Q: The target is the phosphohistidine phosphatase SixA from Cyclobacteriaceae, or possibly one domain of it: MAPQKLLFILRHGDAEPGIGHLGDLRRPLSEKGKIKINQLSNILKSRGVAFDLILVSPSARTSETVEIITKHINYKKISVEDEIYEAETIDLMHLINKTDKNVENLLLVGHNPALSSLVSFITGVDSINMLPGMLSIIEIQVEDWDQVGGETGVLRESL

The starting design is a minibinder of 88 residues: PTLRQLRRIAKVLDFLMQEKKAEYAALKRELRRTPPGDTERVEALQAAANAPKRAKLFFHKLLLAVDREMQRIAAAGGSDDDDEAAEE

In silico complex, binder last:
């Protein structure tokens, strides 16, 4: 039985406003955002989802999103990746492509517009708009992460 | 270091980061205007963009470290108690 690689793309939950670069970094999740992420966490827990690797932006809102998700979801490793903050789609692709081949379930937690563009690029689905707290689950159609590129995944679900 | 000193450092790091971000953006714009068949120029522009991209990331990492220290000091009850006359 060949293991299936799944790519989970999560936009951080709804967040309070902030001013300036440091204000933006420090924006915490709103109460609405926390509720949405808790609901998502419960859904994933009920499905028995676990992550081999979590890649997360260093901002407060992405860190809090991962904190909520991992309260109920098992994981092997979390890696805080500075380049996810203000990333372009190509930067996210590089992170995905360098992922260890033994990772089966990869979670990437980041920001728009790069996340929406990333999902659209990998799946070929036009006009993806990832809302705060939205999770896209992509079934990877290639053997290794270093082969992931345009139209190499199928969008299985959006939560 | 005091919160006031760290805020001043953060402003300089943000400025330097934004300067490199603009430099990178200018090179990316030039890349978009370059015919893909002009492989020598495409490769030169891609190579030139690496340095400002790395510099932007470096200043961003420093800014994150300064922010973490500011948060640590604020959590420990620190304040802006520097002599403002000694710092501009």
């Amino acid at each position: 039985m060949a293991p299936q690689k799944l790519l989970f793309i999560l936009r951080h939950g709804d967040a309070e406003p902030g001013i300036g670069h440091l204000g933006d970094l420090r924006r915490p999740l709103s109460e609405k955002g926390k509720i949405k992420i808790n609901q998502l966490s419960n859904i994933l827990k009920s499905r028995g989802v676990a992550f081999d690797l979590i890649l997360v932006s260093p901002s407060a809102r992405t860190s809090e999103t991962v904190e909520i998700i991992t309260k109920h979801i098992n994981y092997k490793k979390i890696s805080v990746e500075d380049e996810i903050y203000e990333a372009e789609t190509i930067d996210l692709m590089h992170l995905i492509n360098k992922t260890d081949k033994n990772v089966e379930n990869l979670l990437l937690v980041g920001h728009n517009p790069a996340l929406s563009s990333l999902v659209s690029f990998i799946t070929g689905v036009d006009s993806i708009n990832m809302l705060p707290g939205m999770l896209s689950i992509i079934e990877i159609q290639v053997e290794d992460w270093d082969q992931v590129g345009g139209e190499t995944g199928v969008l299985r679900e959006s939560l | 270091p005091t919160l006031r000193q760290l805020r001043r450092i953060a402003k300089v790091l943000d400025f330097l980061m934004q300067e490199k971000k603009a430099e990178y953006a200018a090179l990316k714009r030039e890349l978009r205007r370059t015919p893909p068949g002009d492989t020598e120029r495409v490769e030169a522009l891609q190579a030139a963009a690496n340095a400002p991209k790395r510099a932007k990331l470096f200043f961003h990492k420093l800014l994150l470290a300064v922010d973490r220290e500011m948060q640590r000091i604020a959590a420990a009850g620190g304040s802006d108690d520097d002599d403002e006359a000694a710092e501009e």

What does the site on the target look like?

A: Target helices supply L25, R26, D82, E83, Y85, I90 and D91, and loops supply H21, L22, P58, E86 and E88, so the site mixes nonpolar side chains with charged ones, mostly acidic. All structures and binding changes here are computed predictions, not measurements. Each step is compared with the reference, meaning the best design so far.

Q: If you try D14P in the binder's first helix, what outcome for binding do you anticipate?

A: A predicted decline, so the start remains the reference. Neither version has a reliable placement on the target, and contacts cannot explain the result. Proline lacks the backbone hydrogen that a helix uses for hydrogen bonding, so it may distort this one.

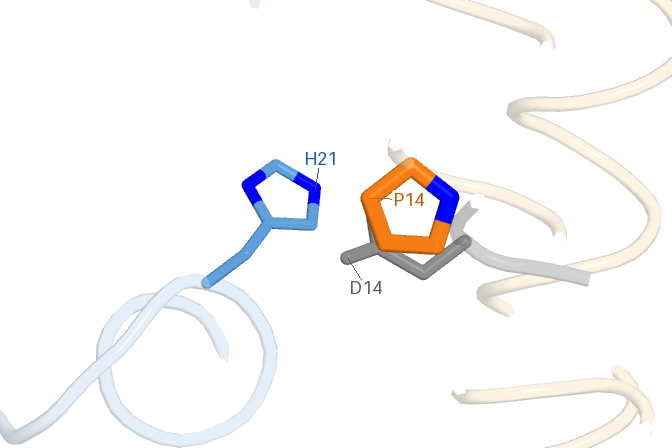
D14P is shown with the old side chain in gray, the new one in orange and the target's H21 in blue. These views use one predicted model apiece and draw its polar contacts as dashes; some don't hold up in repeat predictions, and the text doesn't count them.

Q: Tell me whether A49I, in the second helix, affects how the binder binds the target.

A: It doesn't appear to in the predictions, and alanine stays. The replacement adds branched, nonpolar bulk, but the binder's position is uncertain both before and after.

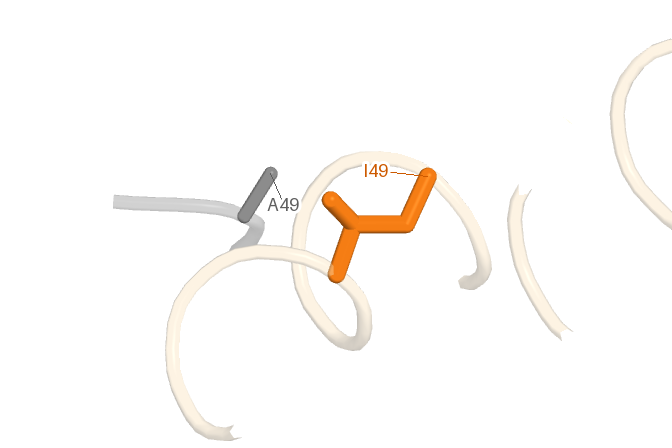
A49I is shown with no target residue near enough to be drawn.

Q: True or false: L64G, in the second helix, strengthens binding.

A: False; predicted binding gets weaker, and leucine is kept. There are no trustworthy contacts to compare. Leucine offers a sizeable nonpolar side chain and favors a helix, and losing either property could be the cost.

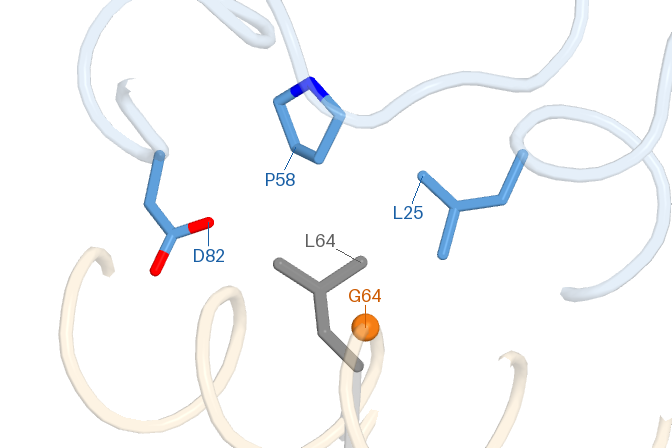
L64G is shown with the target's L25, P58 and D82.

Q: What do you anticipate from L64P at the same position?

A: A computed decline again, leaving the reference unchanged. Neither version docks convincingly. Proline may bend the helix, but since glycine also does worse, the loss of leucine itself may matter.

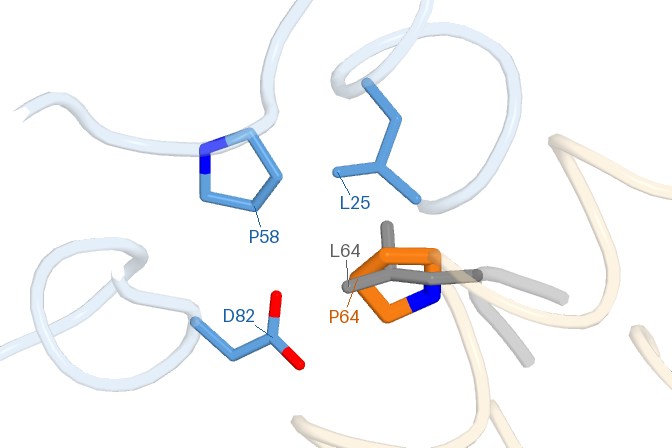
L64P appears alongside target residues L25, P58 and D82.

Q: Does K21Y, in the binder's first helix, affect binding?

A: It seems to: modelled binding weakens, so lysine stays. A flexible, positive side chain gives way to a neutral aromatic ring. That charge plausibly suits such an acidic site, though neither design is placed firmly enough to identify a partner.

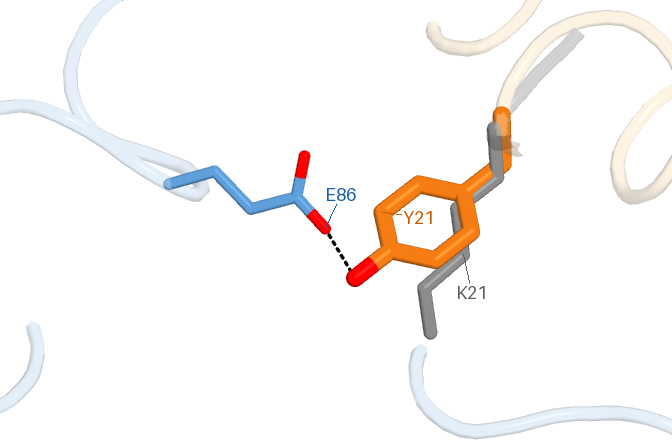
K21Y is shown with the target's E86, with the old binder laid onto the new pose.

Q: True or false: K53A, in the second helix, strengthens binding.

A: False; binding is expected to weaken, and the replacement is dropped. The docking is too uncertain to say why. Alanine is comfortable in helices, so the missing charge or reach of lysine is a likelier cause than damage to the fold.

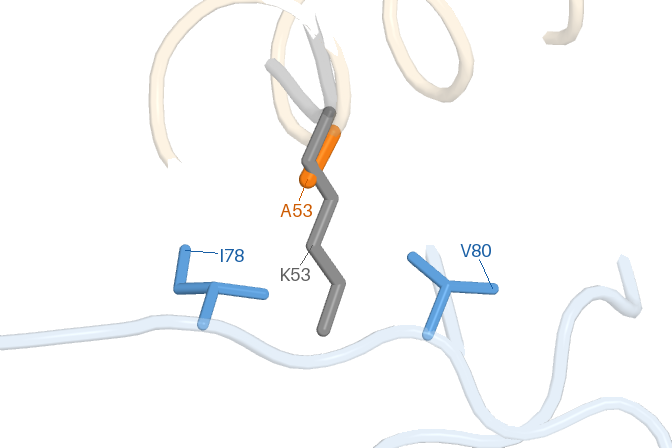
K53A is shown with the target's I78 and V80, with the old binder superimposed on the new pose.

Q: If you try L57R in the second helix, what do you expect?

A: Essentially no change in predicted binding. Where the reference has no settled placement, the new arginine rests against the target's E83. Opposite charges look like a natural match, but this contact is packing rather than a salt bridge, and the replacement is not kept.

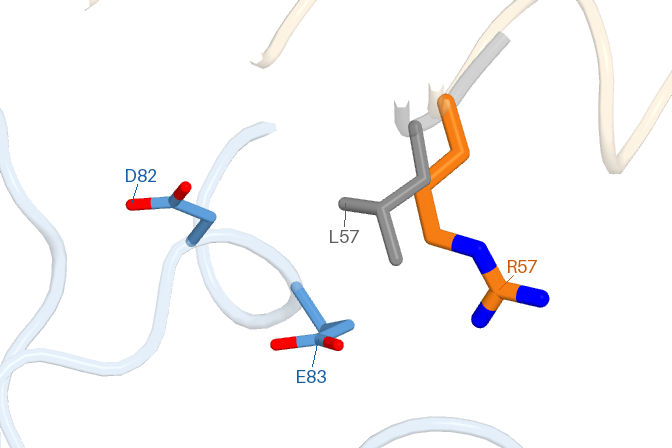
L57R appears with the target's D82 and E83.

Q: Tell me whether D14S, in the first helix, affects binding.

A: It doesn't appear to in the model, so aspartate stays and the binder's placement remains unresolved. Since a small, neutral serine is tolerated, the decline with proline probably reflects backbone strain more than lost charge.

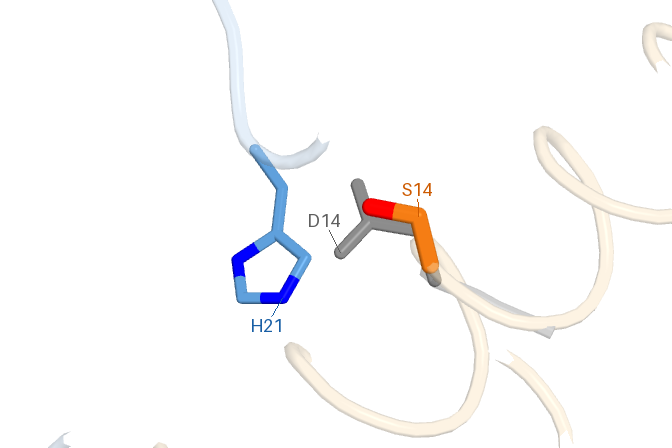
D14S is shown with the target's H21.

Q: True or false: L64H, in the second helix, strengthens binding.

A: False; computed binding gets weaker, again without dependable contacts, and leucine stays. Histidine keeps some bulk but is flatter and more polar. With glycine, proline and histidine all doing worse, this position seems to prefer a nonpolar side chain that sits well in a helix.

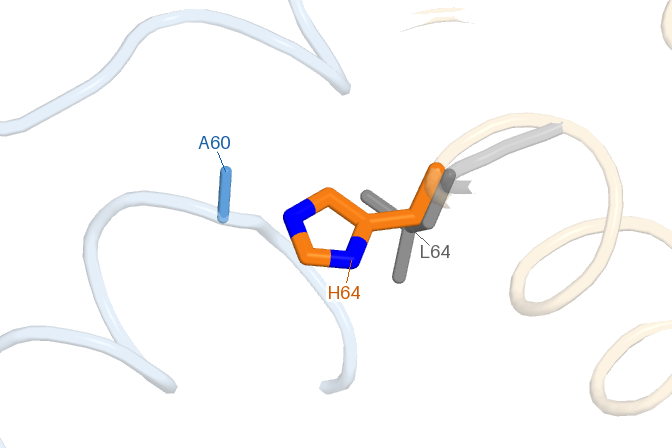
L64H is shown with the target's A60, with the old binder overlaid on the new pose.

Q: What outcome do you anticipate for Q71M, in the second helix?

A: Essentially no predicted change, so glutamine is retained. The reference offers no reliable contacts to compare, and the methionine only grazes the target's R26. So slight a touch probably buries too little nonpolar surface to help.

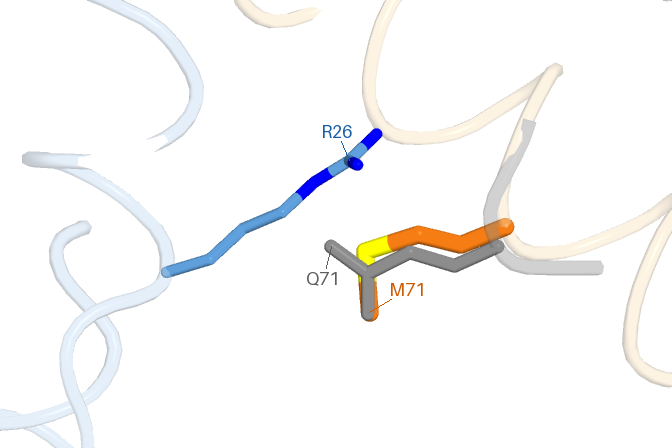
Q71M appears with the target's R26.

Q: Does the neighboring replacement, M70L, affect binding?

A: It doesn't appear to in the predictions, and methionine stays. Neither version settles into a clear position. Both side chains are nonpolar and similar in size, which may make them interchangeable here.

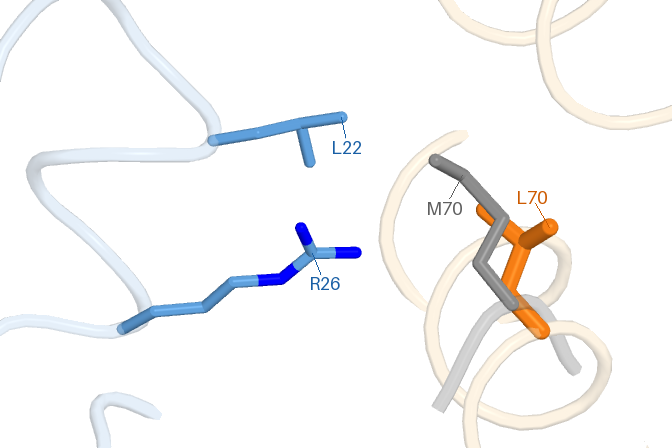
M70L is shown with target residues L22 and R26.

Q: True or false: M70R, at that same spot in the second helix, strengthens binding.

A: False; predicted binding gets weaker, and the reference holds. With the docking still uncertain, contacts give no explanation. Leucine is tolerated and arginine is not, which suggests that the position suits a nonpolar side chain better than a positive one.

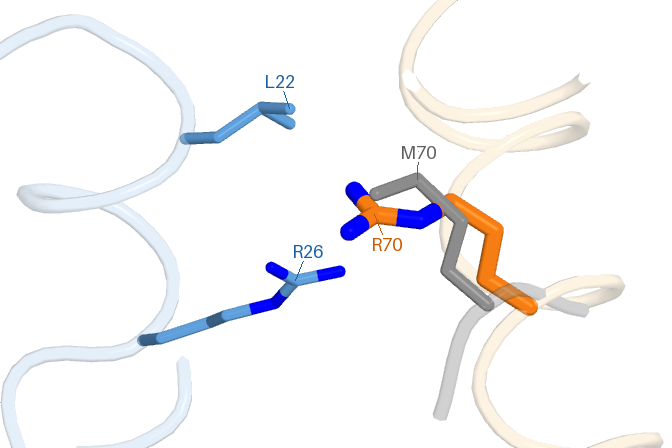
M70R appears alongside the target's L22 and R26.

Q: If you try A74E, farther along the second helix, what do you anticipate?

A: A predicted improvement, and this design becomes the reference. The alanine version has no dependable placement, whereas the glutamate forms a salt bridge with the target's R26. It has the reach and negative charge that alanine lacks, and pairing with this basic residue may help anchor the helix.

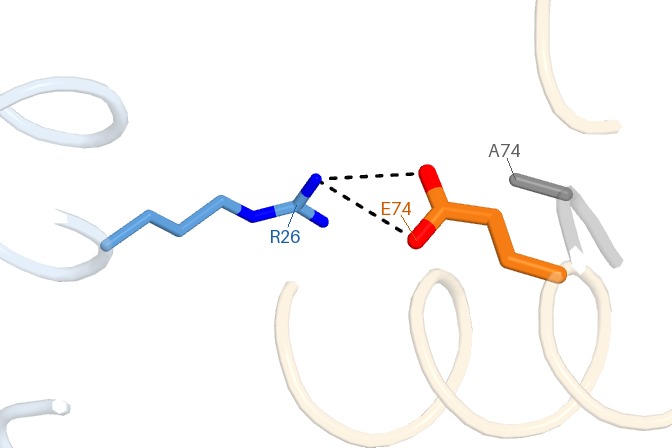
A74E is shown with the target's R26.

Q: With A74E in place, tell me whether H60F, in the second helix, affects binding.

A: It seems to: modelled binding improves greatly, and the replacement joins A74E in the reference. Histidine lies against the target's Y85. Phenylalanine keeps that contact and also fits against the target's L25, P58 and D82. Its larger, nonpolar ring probably suits the patch of leucine, proline and tyrosine better than polar histidine does.

Contacts shift elsewhere in this step too. The binder's K61 gains a salt bridge with the target's D82. The binder's K11 now meets the target's H21, while its D14, M17 and L63 lose touch with that residue. Some of the gain may therefore come from how the whole binder sits.

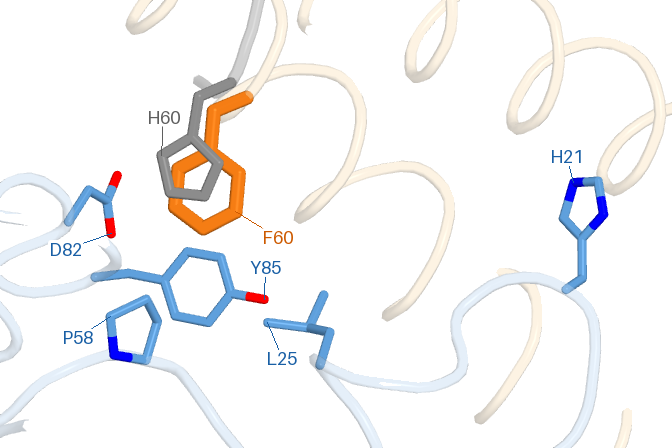
H60F is shown with the target's H21, L25, P58, D82 and Y85.

Q: True or false: M17K, in the first helix, strengthens binding.

A: True, predicted binding improves, and the reference now carries M17K too. Methionine has no consistent partner on the target, while lysine forms a salt bridge with the target's E86. Elsewhere, the binder's K28 gains a salt bridge with the target's E88, and its K61 packs against the target's D82. The likely benefit is that an idle nonpolar side chain becomes a positive one facing an acidic loop.

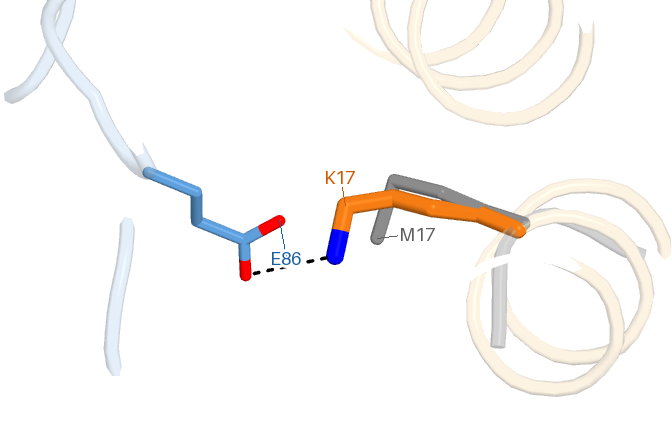
M17K appears with the target's E86.

Q: What do you expect from K61R, in the second helix?

A: Essentially no change in computed binding, so lysine stays. Both side chains lie against the target's D82 and form a salt bridge with it, and arginine also bridges to the target's E83. Positive charge may be all the position needs, since the added pairing brings no clear benefit.

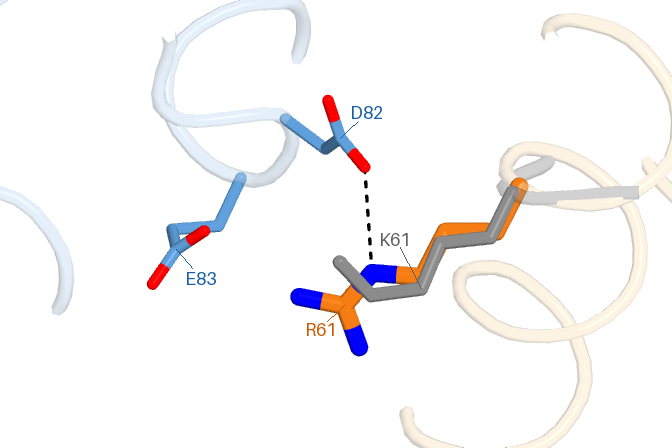
K61R is shown with target residues D82 and E83.

Q: Tell me whether Y24G, in the binder's first helix, affects binding.

A: It seems to: predicted binding weakens, and tyrosine is kept. Tyrosine both leans on the target's E88 and hydrogen-bonds to it, whereas glycine makes no lasting contact. The binder's K53 also loses its salt bridge with that glutamate. The ring may help hold this cluster together, and glycine may loosen the helix as well.

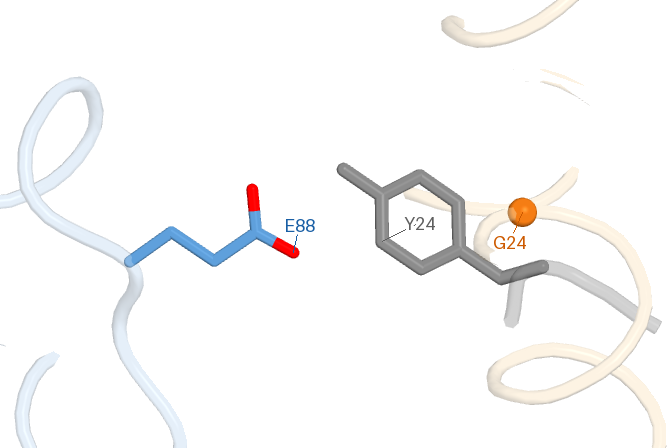
Y24G appears with the target's E88.

Q: True or false: K56N, in the second helix, strengthens binding.

A: False; modelled binding is essentially unchanged, and the reference stands. Lysine only brushes the target's E86, while asparagine hydrogen-bonds to it. Meanwhile, the salt bridge between the binder's K28 and the target's E88 disappears, so the gain and loss may offset each other.

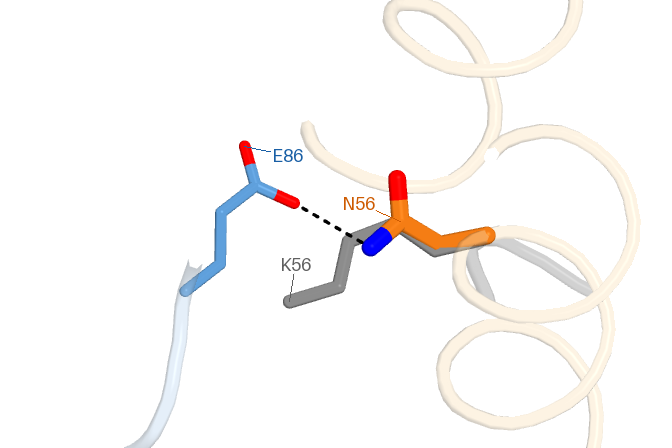
K56N is shown with the target's E86.

Q: Which design comes out best overall?

A: The one carrying A74E, H60F and M17K. It is predicted to bind far better than the start, and its interface is modelled with confidence. Its sequence is: PTLRQLRRIAKVLDFLKQEKKAEYAALKRELRRTPPGDTERVEALQAAANAPKRAKLFFFKLLLAVDREMQRIEAAGGSDDDDEAAEE

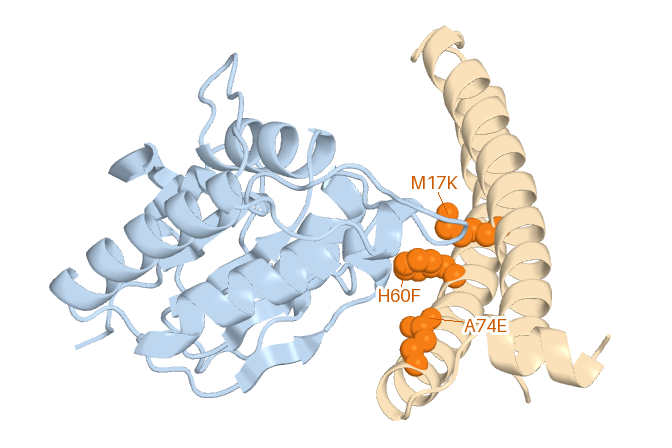
The whole final complex is shown with the target in pale blue, the binder in pale orange and the side chains that differ from the start as orange spheres.

Q: What does this target want from a binder?

A: The predictions favor a nonpolar strip along the binder's second helix. Phenylalanine at position 60 covers the target's L25, P58, D82 and Y85, and the binder's L64 shares much of that patch, which may explain why every replacement tried there does worse. The binder's L63 and M70 lie against the target's L22, with leucine also acceptable at position 70, and its L57 meets the target's D82 and E83.

Around that strip, they favor complementary charges. The binder's acidic D67 and E74 pair with the target's R26. Binder lysines face the target's acids: K17 and K21 pair with E86, K28 with E88, K53 with E88 and D91, and K61 with D82, where arginine does about as well. The binder's Y24 and R7 combine packing with hydrogen bonding, at the target's E88 and H21 respectively.

Q: And what should a design avoid?

A: The predictions disfavor proline at binder positions 14 and 64, glycine at 24 and 64, histidine at 60 and 64, and arginine at 70. Trading the binder's K21 for tyrosine or K53 for alanine is also costly. Extra polar contacts do not always help, as K61R and K56N show. The favored design keeps its helices intact, covers the target's nonpolar patch with nonpolar side chains, and meets the surrounding charges with opposite ones.